# Substitutions in a minibinder against a bacterial SRPBCC domain-containing protein

The target was a bacterial SRPBCC domain-containing protein.

Target sequence: MSLNNDLNFSITRVFDAPRDLVWKAYSEAERLAHWWGPKDFPTKVVSLDFREGGMFHYSMQTPGSEMWGKFVYREIVPKERIVFVISFADAEANTVRAPFDPNWPLENLSTVTFAEEDGKTRLTIEGTAINVTAEEIESFKKGRAGMIAGTNLTLDQLVEYLATVSQ

Starting binder: MSVMLEILLKQKEKAKKAETLKEIKDLIIYFGLEAAANPELYRELVKLLYDPSVKSAKELKEKLLEIIDKHIEKEEKKEKQ

All structures and outcomes here were computed, and none was tested by experiment.

## Helix 2 and its flanks

The first variant, K25->Y/Y30->Q/A37->D, was predicted to form a much less stable complex than the starting binder. On binder helix 2, Y30 had rested against target M67, P99 and F100, while K25 only grazed target P63. In the following loop, A37 had met target A145. The variant could not be placed reliably, and no single substitution could be blamed.

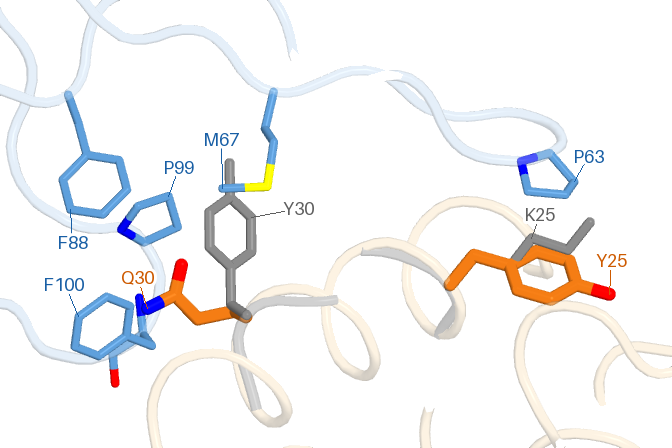
Y30->Q and K25->Y laid onto the earlier pose near target P63, M67, P99 and F100, with old side chains gray, new ones orange and target residues blue. Only one of the repeated predictions is pictured each time, with dashes for its possible hydrogen bonds; the discussion ignores those that don't recur across predictions.

The modelled effect of K25->F/L33->A/E34->R/A37->L was strongly unfavorable for binding. Binder L33 had sat against target F41 and M67, and trimming it to alanine may have left that hydrophobic patch uncovered. With no dependable pose, this remained an inference.

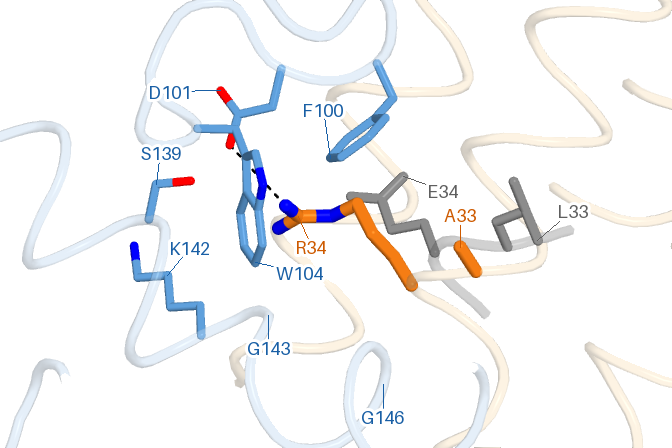
E34->R and L33->A, with target F100, D101, W104 and K142.

V3->Y/D26->F/Y30->R/E34->L severely undermined the predicted interaction. V3, on binder helix 1, had touched target K142, and D26 had hydrogen-bonded to target S65, which a phenylalanine side chain cannot do. Arginine also put a charge where Y30 had faced nonpolar surface, although no convincing complex emerged to show the consequences.

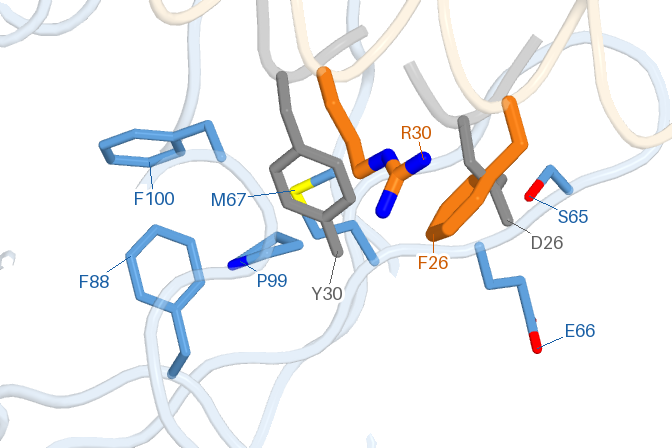
Y30->R and D26->F, with target S65, M67, P99 and F100.

With Y30->R/L49->Y/Y50->M, computed binding deteriorated sharply from the starting design, and the pose became uncertain. On binder helix 3, L49 had contacted target T62, while Y50 had leaned on target P63 and hydrogen-bonded to the backbone of target D40. Methionine lacks the hydroxyl for that bond, one possible cost among several.

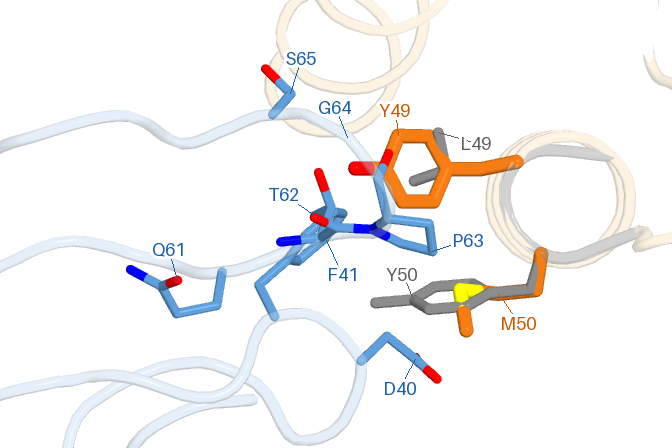
Y50->M and L49->Y laid onto the earlier pose, near target D40, F41, T62 and P63.

When the binder acquired Y30->F/L33->Y/E34->D/A36->L, the complex was expected to be far less stable. Binder L33 had faced target F41 and M67, and the loop residue A36 had lain against target A149. Both side chains grew, but without a trustworthy pose their effects could not be told from those at positions 30 and 34.

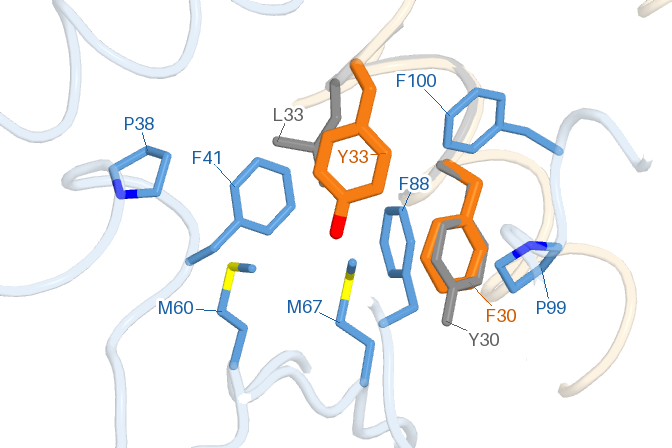
L33->Y and Y30->F laid onto the earlier pose, near target F41, M60, M67 and F100.

A36->V/L41->F/E66->K/I68->L was computed to be highly unfavorable for binding. Of these binder positions, only A36 had steadily touched the target; L41 on helix 3 and E66 and I68 on helix 4 had not. No clear binding mode remained. As with leucine before, valine may have been too large beside target A149, or the other substitutions may have disturbed the binder's own packing.

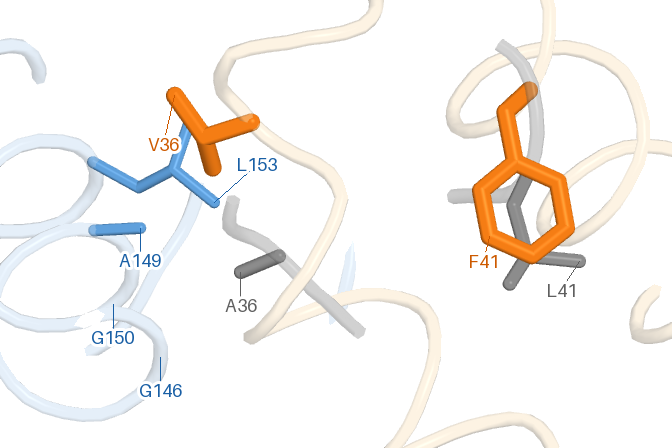
A36->V and L41->F, with target G146, A149, G150 and L153.

Owing to Y30->I/V46->F, the modelled interaction was greatly weakened. Isoleucine removed the ring that had met target P99 and F100, and phenylalanine added bulk where V46, on binder helix 3, had adjoined target D40. The placement was too doubtful to show which mattered.

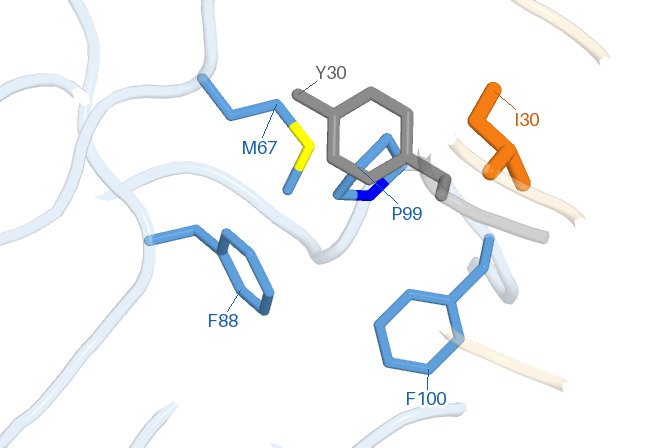
Y30->I, with target M67, F88, P99 and F100.

Predicted binding fell steeply with Y30->D/Y42->G, and no credible pose was found. Binder Y42 had hydrogen-bonded to target D40 and packed against target F41 and L153. Glycine offered no side chain for either job and may also have loosened helix 3, while aspartate would be costly to bury at position 30.

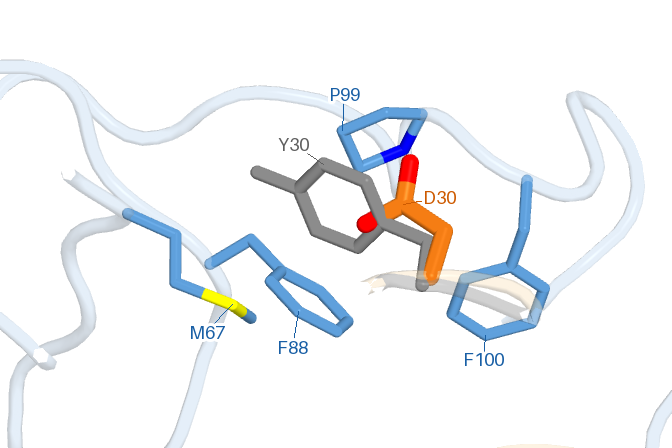
Y30->D laid onto the earlier pose, near target M67, F88, P99 and F100.

Given K25->Y/Y30->W/V46->D, the modelled complex was much less stable, so the starting binder remained the best design so far. Aspartate at binder position 46 would have put a negative charge near target D40. Repulsion was plausible, but there was no reliable structure in which to check it.

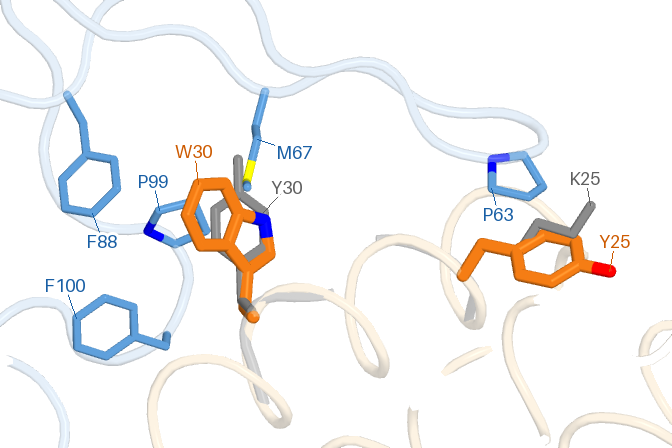
Y30->W and K25->Y, with target P63, M67, P99 and F100.

## Around target G64, F100 and A145

The predicted effect of K25->Y/E34->Q was favorable for binding. Where binder K25 had only brushed target P63, Y25 lay against target G64, whose lack of a side chain can let a ring approach the backbone. Binder E34 had scarcely reached target F100 and G146, whereas Q34 packed against F100, perhaps because a neutral amide is easier to bury than a carboxylate.

Binder K14 also gained a hydrogen bond to the backbone of target P99, and I29 reached target E66. Neither substitution was tested alone, and both were carried forward.

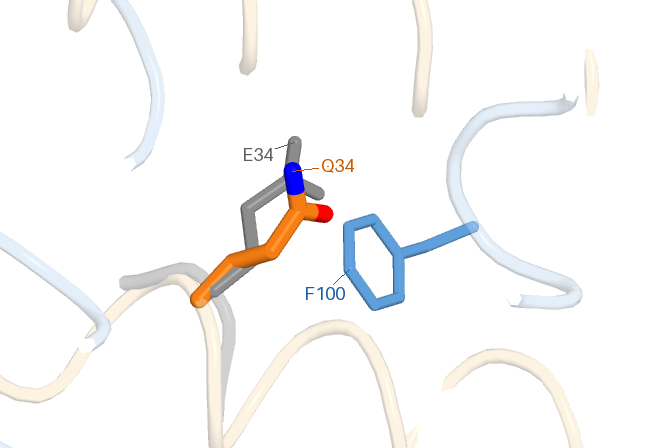
E34->Q, with target F100.

Added to that design, D26->Y/Y30->W/L49->A badly undermined the computed interaction. Binder Y26 traded the hydrogen bond to target S65 for packing against E66, M67 and P99, while W30 left target M67 and reached A98. Binder L49, by then resting on target F41, became an alanine that hardly met P63, and Q34 came away from target F100. The larger rings apparently did not repay these losses.

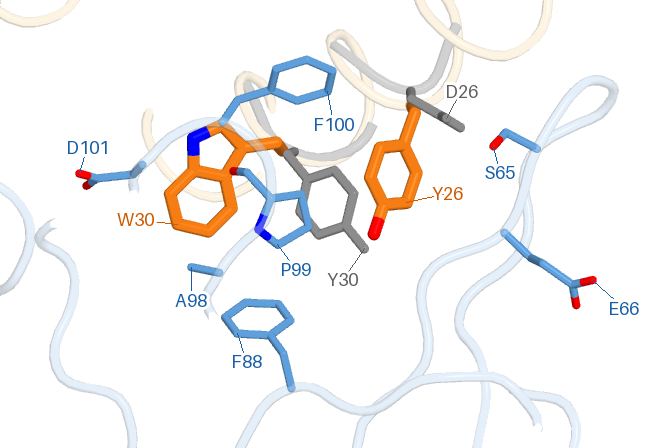
Y30->W and D26->Y, with target S65, E66, A98, P99 and F100.

Relative to the best design so far, predicted binding deteriorated with Q11->R/A37->W. On binder helix 1, Q11 had skimmed target F100, and arginine found no steady partner. In the loop, W37 contacted target G146 instead of A145. Binder K22 gained a hydrogen bond to target S65, and I29 and L33 added packing, so the contacts did not readily explain the decline.

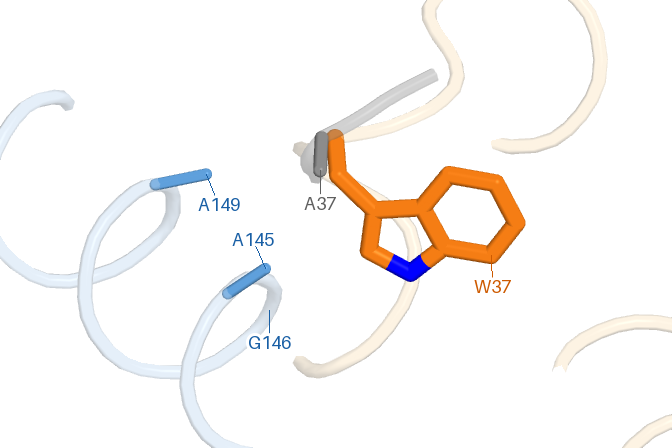
A37->W, with target A145, G146 and A149.

Once the binder took on K14->R/Y30->F/Y42->F, the complex was predicted to be far less stable. Binder R14 formed a salt bridge with target D101 and kept the backbone hydrogen bond to F100, but not the one to P99. F30 shifted from target M67, F88 and P99 toward D101, and F42 lacked the hydroxyl that had bonded to target D40. The lost hydrogen bonds and packing may have outweighed the new charge pair.

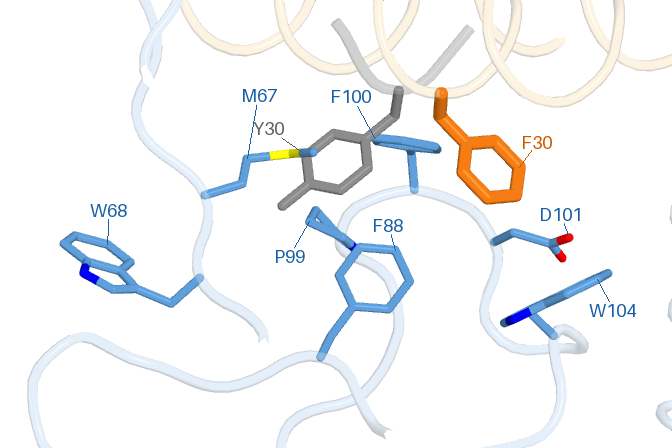
Y30->F, with target M67, F88, P99, F100 and D101.

K22->H/Y25->I/L33->S was very unfavorable for modelled binding and left no well-defined pose. Binder K22 had been marginal, near target G64 and S65, but Y25 had covered G64 and L33 had met target F41 and M67. Like the earlier alanine, serine at position 33 was probably too small for that patch, and it was polar as well.

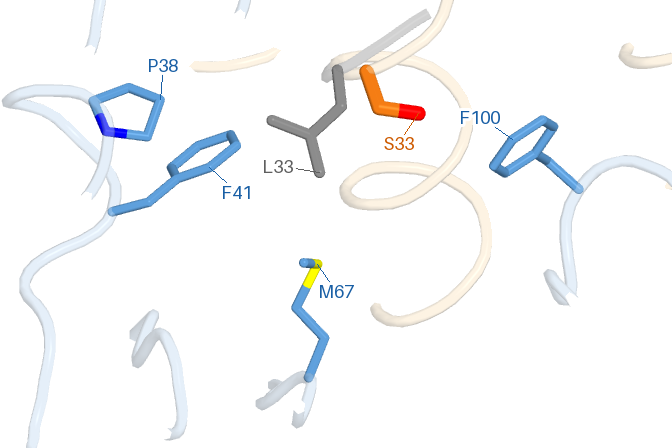
L33->S laid onto the earlier pose, near target P38, F41, M67 and F100.

Y25->G/A37->F greatly weakened the predicted interaction. Binder F37 kept target A145 and added G146, but G25 had no lasting contact. Binder K14, I29 and Y30 also lost hold of target P99, E66 and F88, respectively, suggesting that the binder sat differently. The best design so far still carried only K25->Y/E34->Q.

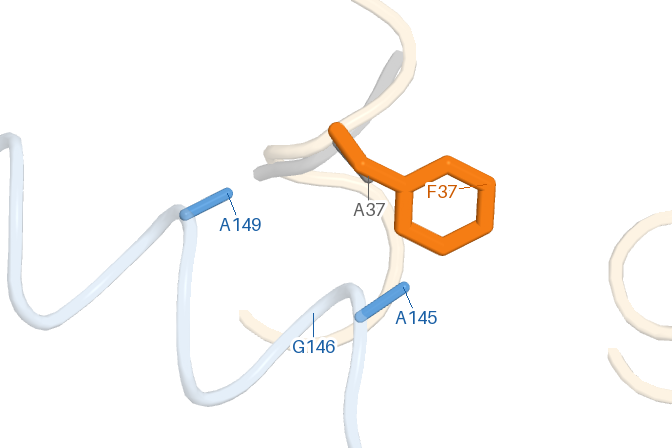
A37->F, with target A145, G146 and A149.

## The patch around target F41, M60 and M67

With I28->A/I29->M/L33->F, predicted binding improved. Binder M29 kept the isoleucine's contacts with target F41, T62, S65 and E66 and extended to M60, Q61 and M67. F33 retained target F41 and M67 and added M60, F88 and F100. A flexible methionine along the target's strands, with an aromatic ring one helical turn away, seemed to fill this hydrophobic surface more completely.

Binder position 28 had no steady contact before or after. K22 gained a salt bridge with target E66, while K14 lost its bond to target P99 and Y30 its contact with target F88. All three substitutions were kept, their separate contributions unknown.

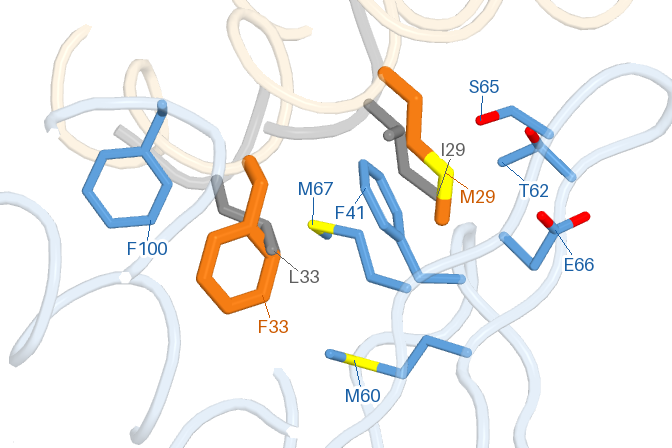
I29->M and L33->F, with target F41, M60, T62, M67 and F100.

On acquiring Y30->G/A35->V/A37->D/V46->T, that design was expected to form a more stable complex. Binder D37 touched target G146 as well as A145, and T46 touched target F41 as well as D40, while position 35 still had no steady contact. On helix 3, Y42 shifted its packing from target F41 to D40, and Y50 reached target T62.

G30 gave up the tyrosine's packing and only grazed target M67 and F100, so the contacts explained the gain only in part. Every earlier variant altering Y30 had fared much worse, but none had contained glycine there, or M29 and F33. With those residues covering much the same surface, the tyrosine may have become dispensable. All four substitutions were carried forward.

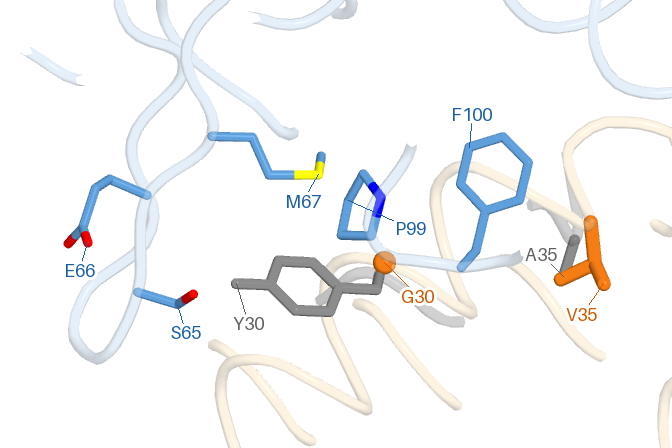
Y30->G and A35->V, with target M67, P99 and F100.

V3->W/M29->I/Q34->V undermined the modelled interaction and was not kept. Binder W3 added target F100 and G143 to its contact with K142, V34 stayed against F100, and K10 gained a salt bridge with target D101. However, I29 no longer reached target M60 or Q61, and F33 lost target F88 and F100. Gains along helix 1 seemingly could not offset poorer packing at the center.

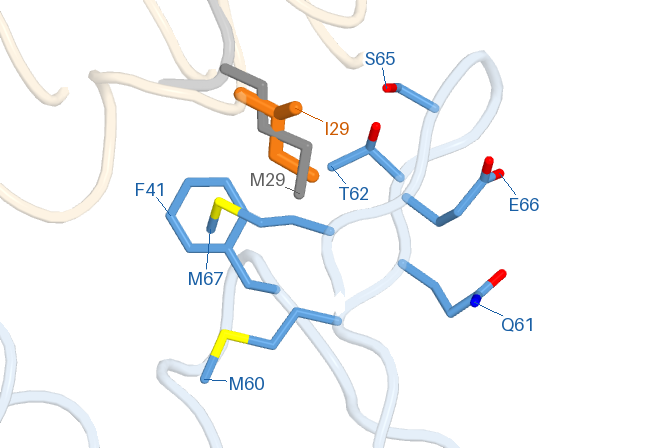
M29->I, with target F41, M60, Q61, T62 and M67.

## The interface as a whole

The best design overall carried K25->Y/I28->A/I29->M/Y30->G/L33->F/E34->Q/A35->V/A37->D/V46->T. It was predicted to bind far better than the starting binder, with a confidently modelled interface.

Final binder: MSVMLEILLKQKEKAKKAETLKEIYDLAMGFGFQVADNPELYRELTKLLYDPSVKSAKELKEKLLEIIDKHIEKEEKKEKQ

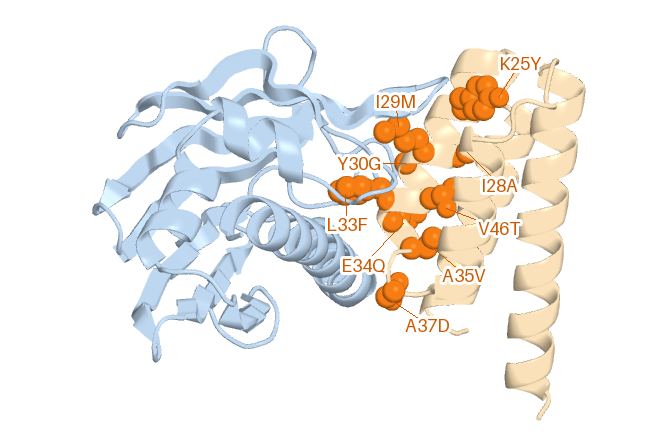
The whole final complex, with the target pale blue, the binder pale orange and side chains that differ from the start as orange spheres.

The predictions favored a hydrophobic center on binder helix 2: a long, flexible M29 and an aromatic F33, together covering target F41, M60, M67, F88 and F100. Beside them, they favored a ring at position 25 against target G64 and a neutral glutamine at 34 against target F100. These preferences all came from grouped substitutions.

Around that center, the favored designs kept hydrogen bonds from binder Y42 and Y50 to target D40, from D26 to target S65 and from K14 to the backbone of target F100. In the final design, binder E6 and K22 formed salt bridges with target K142 and E66. Compact residues suited binder positions 36 and 37, facing the target helix, and 46, beside target D40.

The predictions disfavored variants that shrank binder position 33, put bulky side chains at 36, 37 or 46, placed an acid at 46, or removed the hydrogen-bonding groups at 26, 42 or 50. They favored giving up Y30 only in a glycine variant that already had M29 and F33 on the hydrophobic patch.